# Fitting a minibinder to a universal stress protein

The binder covers a largely nonpolar surface of a universal stress protein, made of an exposed strand edge, the neighboring helices and nearby loops. It is an 80-residue miniprotein that lays its first strand along that edge and its third helix beside it.

Target: MVSPEAPTNTPTTPSTGRIVVGVDGSEPSKQALRWAAFVASTTGSSIDAVATWRLNGFTAGPRLMDNPASFDRSGEVAKMLDETIAEVFADTPPAALNRVVQEGNAATVLVEASRDAGMLIVGSRGRGGFVGLMLGSVSTACSAHSKCPVMVIHGDTPAPPAH

Starting binder: SSSRELRRLFRRLKRRRDPPAITLFFHGAEVLIADGRILIKRGERVFALADIDLLRRFASRAQPPVRAILRYFVRELERR

This is the structural model for those sequences.
Amino acid sequence: MVSPEAPTNTPTTPSTGRIVVGVDGSEPSKQALRWAAFVASTTGSSIDAVATWRLNGFTAGPRLMDNPASFDRSGEVAKMLDETIAEVFADTPPAALNRVVQEGNAATVLVEASRDAGMLIVGSRGRGGFVGLMLGSVSTACSAHSKCPVMVIHGDTPAPPAH
Amino acid sequence: SSSRELRRLFRRLKRRRDPPAITLFFHGAEVLIADGRILIKRGERVFALADIDLLRRFASRAQPPVRAILRYFVRELERR
């Protein structure tokens, strides 16, 4: 007869069932969504599709204090995120896909959003479309600072089916 | 040394467009999957995983999301 493991205070928290994906509407970010769907379906995980925006300090200046809502780009970014998800998944997105729109530096936001995640997936962005370029500044920072595994998608890397 | 040659190969494969490369970062390592190869860079050292059974064992110890990705690529290598 196997007795239950001895009563201990050892935390046996499972790995989080959450996959974080950085989305900026680029082809690598669309492929990142497809890879996230594959990984999530295989592991029973949810997906946080995260898009970011920033105030433009040079154009926001003193006018920000007068009308701060006029510099809030969250609606524009939410629309981009919805369009990107619809382009990738059409009418059948993963059941547990969550949209997240956050103001801030993209790398900082993604690293913080992925703190307790099972994986962070980001696209590698080439300057001017050059092939073979090194990781973009966002993917480099995520790879260096994230507390979970990071997957970087280069260009149009094909993803497997979500099953 | 062969490590210098593997570092060169790592950089060259990382730049490939066809087929595109995928990079995984976990456990202080950078794993490059490209052109039917899996290379692991840890610090200045680069290693090639040429043995599918060794790769399966490596995948089995990975966290579930990483394991899912590595198992997919093991199957792709077996299909070749």

All structures and effects described here are computed predictions, plausible but untested by experiment. Each candidate is made from the best design so far and compared with it.

## The helix and strand around target M151

The first edit, F73->T, removes a ring in the binder's third helix that rests on target W35. It is predicted to destabilize the complex. Threonine makes no steady target contact, probably because it is too short to reach the tryptophan.

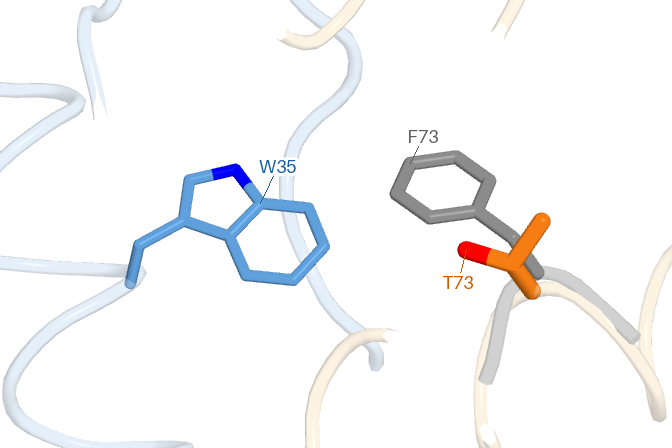
F73->T beside target W35, with the old side chain gray, the new one orange and target residues blue. The close-ups each come from a single predicted structure, whose polar contacts are dashed; the description keeps to bonds found in a majority of the models.

Binder L24, in the first strand, lies against target M151. With L24->F, the model predicts strong destabilization. The ring touches target M119 as well as M151, but its bulk may fit poorly between the two proteins.

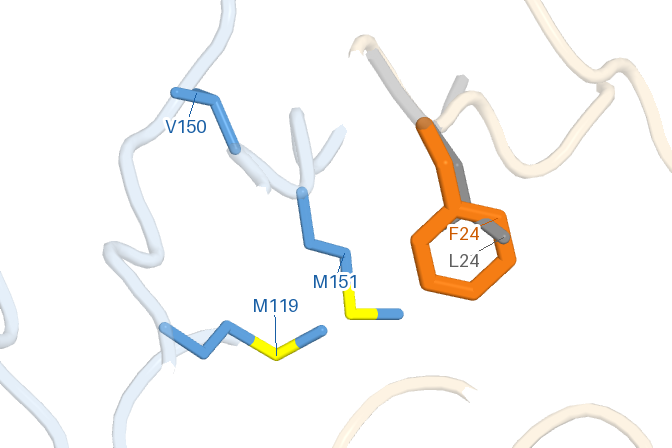
L24->F with target M119, V150 and M151.

I69->W enlarges a helix residue nestled among target W35, V39, M119 and M151. The complex is predicted to be much less stable. No reliable pose emerges, suggesting that this pocket cannot hold a tryptophan.

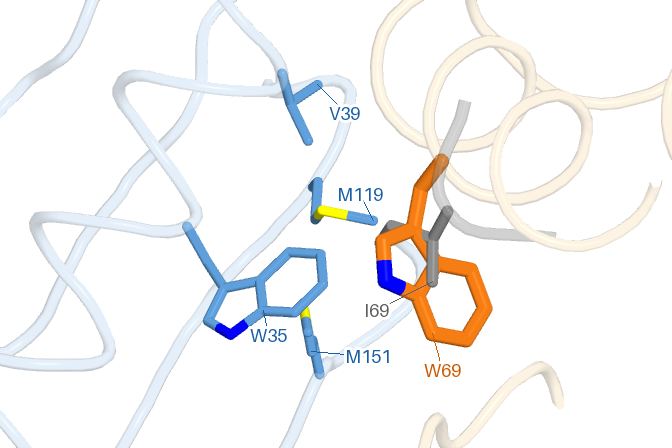
I69->W with target W35, V39, M119 and M151.

## The strand and the residues before it

P20->F alters the loop leading into the strand, where proline touches target T157. Predicted stability is essentially unchanged, so the edit is not kept. Phenylalanine lies against target D156 and its backbone hydrogen-bonds to T157, apparently an even trade.

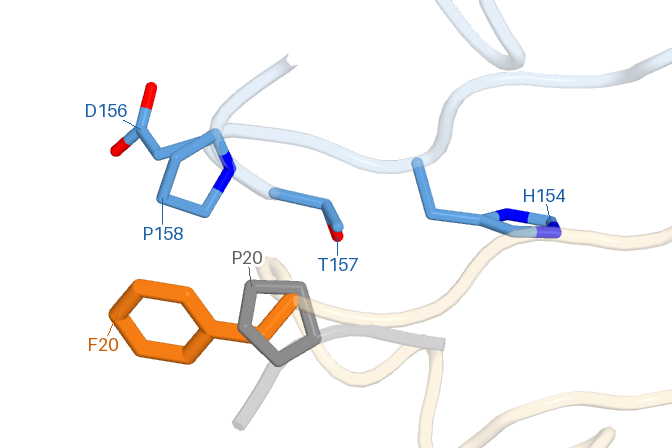
P20->F near target D156, T157 and P158.

The next candidate pairs I22->S with F25->L. Binder I22 touches target W35, M151 and T157, while F25 covers target S143, V150 and V152. Together the edits are predicted to destabilize the complex severely. Serine hydrogen-bonds to target T157 and the H154 backbone. Leucine keeps the backbone bond to target V150 but packs against S143 alone. The new polar bonds probably cannot repay the lost nonpolar contact.

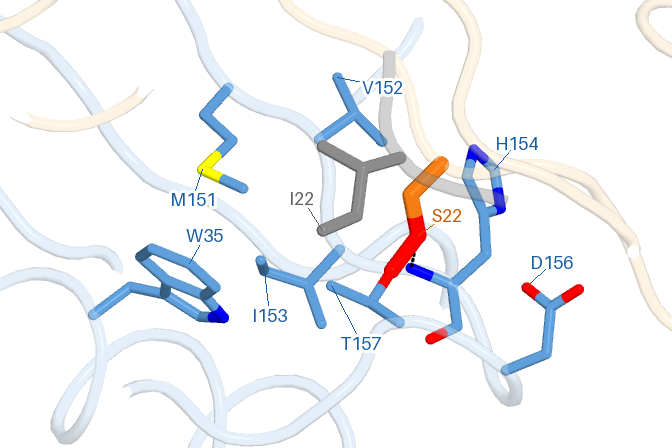
I22->S among target W35, M151, H154 and T157.

R15->A shortens a first-helix residue with no steady target contact. The prediction is neutral, and arginine stays. Alanine only grazes target M134, so little seems to be gained or lost.

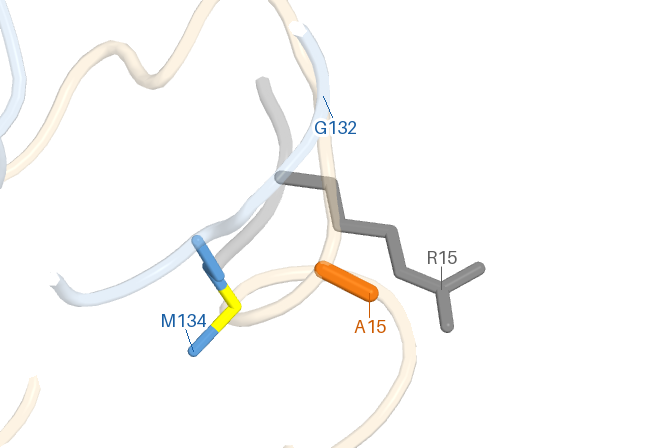
R15->A near target G132 and M134.

F25->N replaces the ring over target S143, V150 and V152, and comes with E76->V at a helix position that has no lasting target contact. Destabilization is predicted. Asparagine hydrogen-bonds to target S143 and keeps the backbone pairing, but no longer packs against the valines, while binder V76 makes no steady contact. Loss of the ring is the likelier cause, though it is not tested alone.

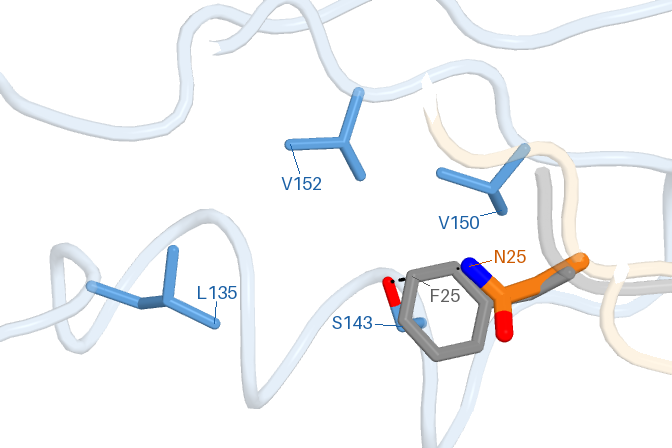
F25->N with target L135, S143, V150 and V152.

## The nonpolar face between target W35 and P149

Binder V66, in the third helix, sits on target M119 and P149. V66->S is predicted to destabilize the complex. Serine scarcely reaches either, and binder Q63 also loses target P149. A small hydroxyl is probably a poor cover for this greasy patch.

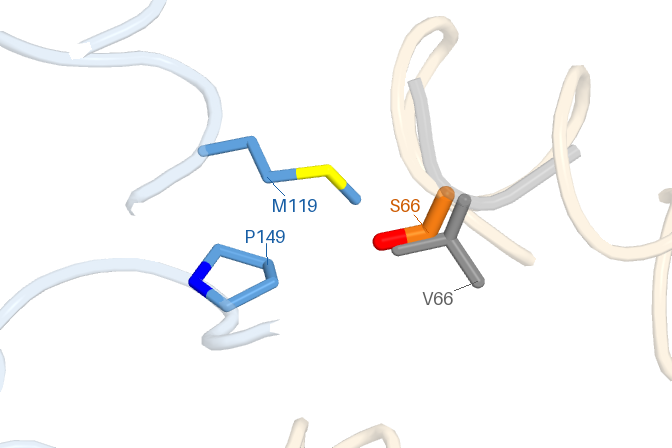
V66->S with target M119 and P149.

P19->I changes a binder loop residue without a steady contact, while I69->V trims the side chain among target W35, V39, M119 and M151. This pair is predicted to stabilize the complex, and both edits are carried forward. Binder I19 brushes target T157, and V69 retains target W35 and M151. A more flexible loop or a less crowded pocket could be responsible, but the contacts do not settle which.

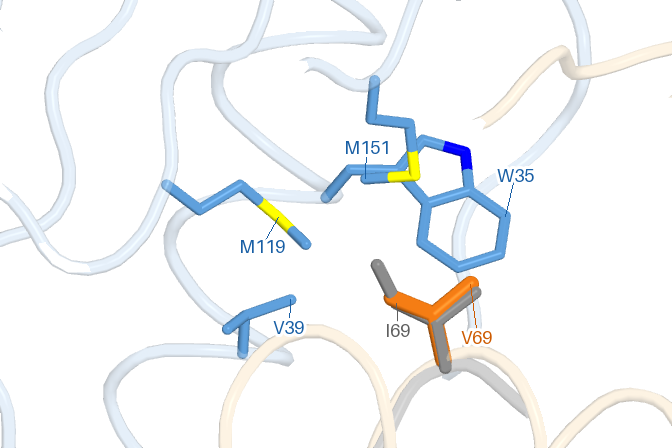
I69->V with target W35, V39, M119 and M151.

Next come F10->M, at a first-helix residue now touching target L133, and I22->Y, at one now touching target W35, I153 and T157. The model expects a less stable complex. Methionine adds target F130 and tyrosine adds target M151, but binder A21 loses its backbone hydrogen bond to target T157. The larger tyrosine may displace the loop, although either edit could be responsible.

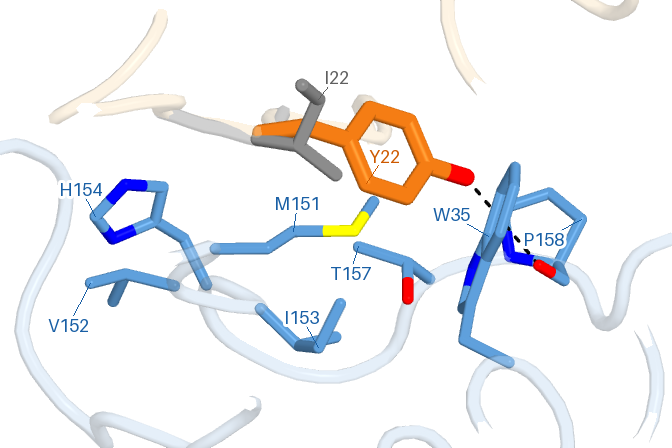
I22->Y among target W35, M151, I153 and T157.

## The loops near target L133 and T157

In the best design so far, binder P20 touches target T157 and P158. P20->Y brings a predicted stabilization and is kept. Tyrosine holds both contacts and adds target D156. Nearby, binder K14 gains a backbone hydrogen bond with target L133, and binder A21 packs against that leucine, although F25 loses its packing on target V150. Since phenylalanine was neutral here in an earlier background, the hydroxyl may suit this partly polar site, but no hydrogen bond from it is evident.

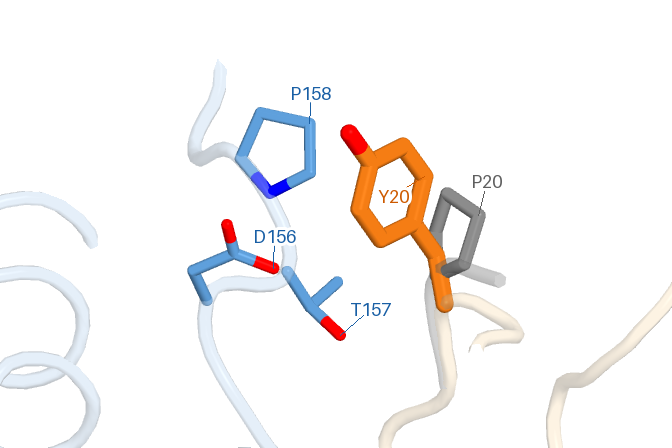
P20->Y with target D156, T157 and P158.

K14->A shortens the residue whose backbone bonds to target L133, and Y20->F takes the hydroxyl off the ring on target D156, T157 and P158. The combination is predicted to destabilize the complex. All these contacts survive, so they do not explain the result.

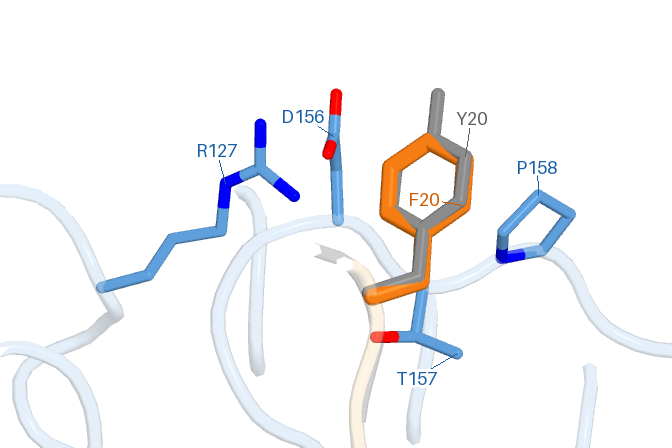
Y20->F with target R127, D156, T157 and P158.

Another candidate combines Y20->F, at that same site, with A21->Q. Binder A21 touches target L133 and H154, and its backbone bonds to H154 and T157. Predicted stability falls. Phenylalanine loses target D156, glutamine keeps only the H154 contacts, and the bond from binder K14 to target L133 disappears. The loop may have too little room for glutamine, though the missing hydroxyl could also matter.

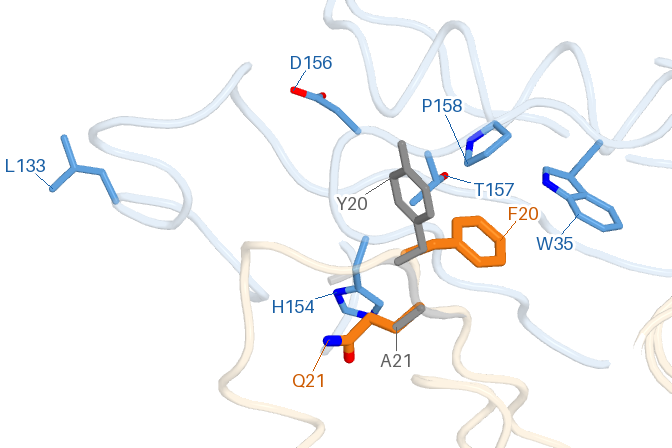
A21->Q and Y20->F with target L133, H154, D156, T157 and P158.

R15->L and R17->T remove two binder arginines that only skim target G132. A large destabilization is predicted. Neither replacement holds a target contact, and the pose shifts: binder F10 and L32 meet target L133, while K14 loses its bond there and F25 leaves target L135. Because R15->A was neutral earlier, losing R17 or introducing leucine may matter more than losing R15.

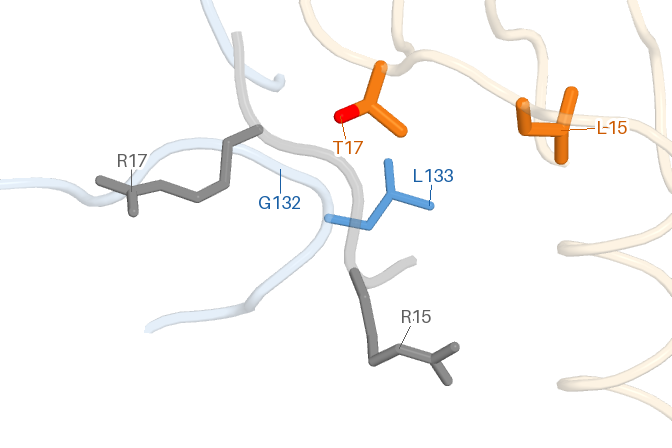
R17->T and R15->L near target G132 and L133, with the old binder laid onto the new pose.

## The flanks of the paired strand

A21->L enlarges the alanine against target L133 and H154. It comes with P65->Q, where the binder's third helix begins against target I19, G118 and M119. These edits are predicted to destabilize the complex sharply. Glutamine keeps those contacts, adds target V39 and hydrogen-bonds to target S45 and the T16 backbone. However, binder positions 14 and 21 both lose target L133, as with A21->Q. Crowding in the loop, or loss of a rigid helix start, may outweigh the new bonds.

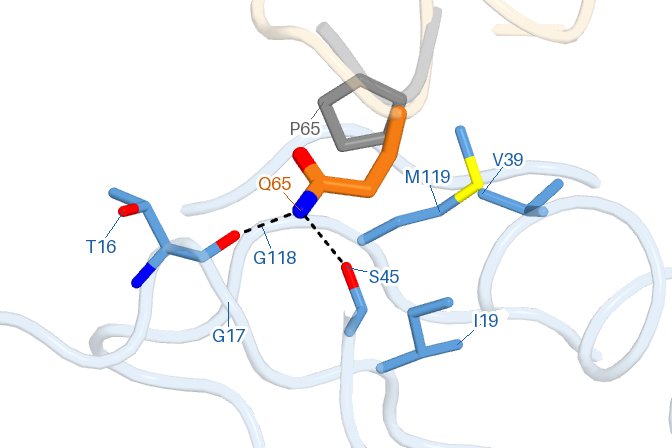
P65->Q with target T16, I19, V39, S45, G118 and M119.

K14->L changes the residue bonded through its backbone to target L133, and L24->W enlarges the one on target M151. The predicted complex is far less stable. Leucine touches target M134 but loses the backbone bond, while tryptophan leaves M151 and only grazes target P149 and V150. Together with L24->F, this suggests that position 24 has little room for a ring.

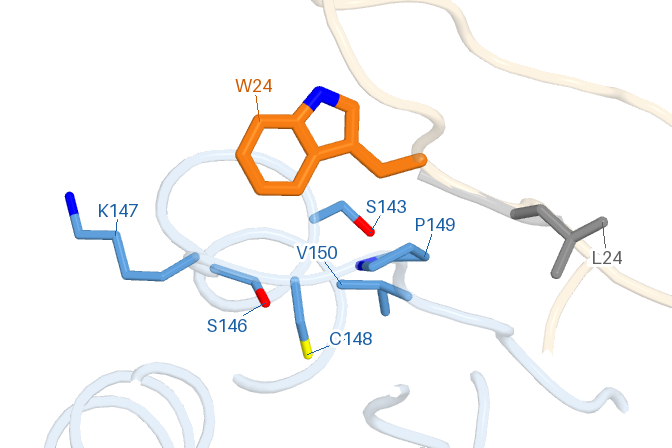
L24->W near target P149 and V150, with the old binder laid onto the new pose.

## What this target asks of a binder

The best design overall carries P19->I, P20->Y and I69->V. It is predicted to form a much more stable complex than the starting binder, and its interface is modelled with confidence.

Final binder: SSSRELRRLFRRLKRRRDIYAITLFFHGAEVLIADGRILIKRGERVFALADIDLLRRFASRAQPPVRAVLRYFVRELERR

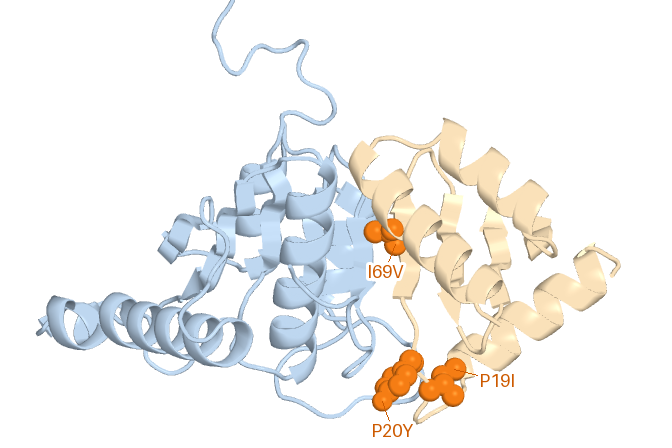
The final complex, with the target pale blue, the binder pale orange and side chains that differ from the start as orange spheres.

The predictions favor a paired strand, with the backbones of binder A21, T23 and F25 bonded to target H154, V152 and V150. Around it they favor moderately sized aliphatic side chains: binder I22 and V69 on target W35 and M151, L24 on target M151, and V66 on target M119 and P149. Rings suit binder F73 on target W35, F25 on target L135 and V152, and Y20 along target D156 to P158.

They also favor retaining binder K14, R17, the small A21 and P65, although those positions were changed only in pairs. The edits to avoid, on this evidence, are bulky rings at binder positions 24 and 69, and probably 22, and small polar replacements for nonpolar contacts, even when they add a hydrogen bond.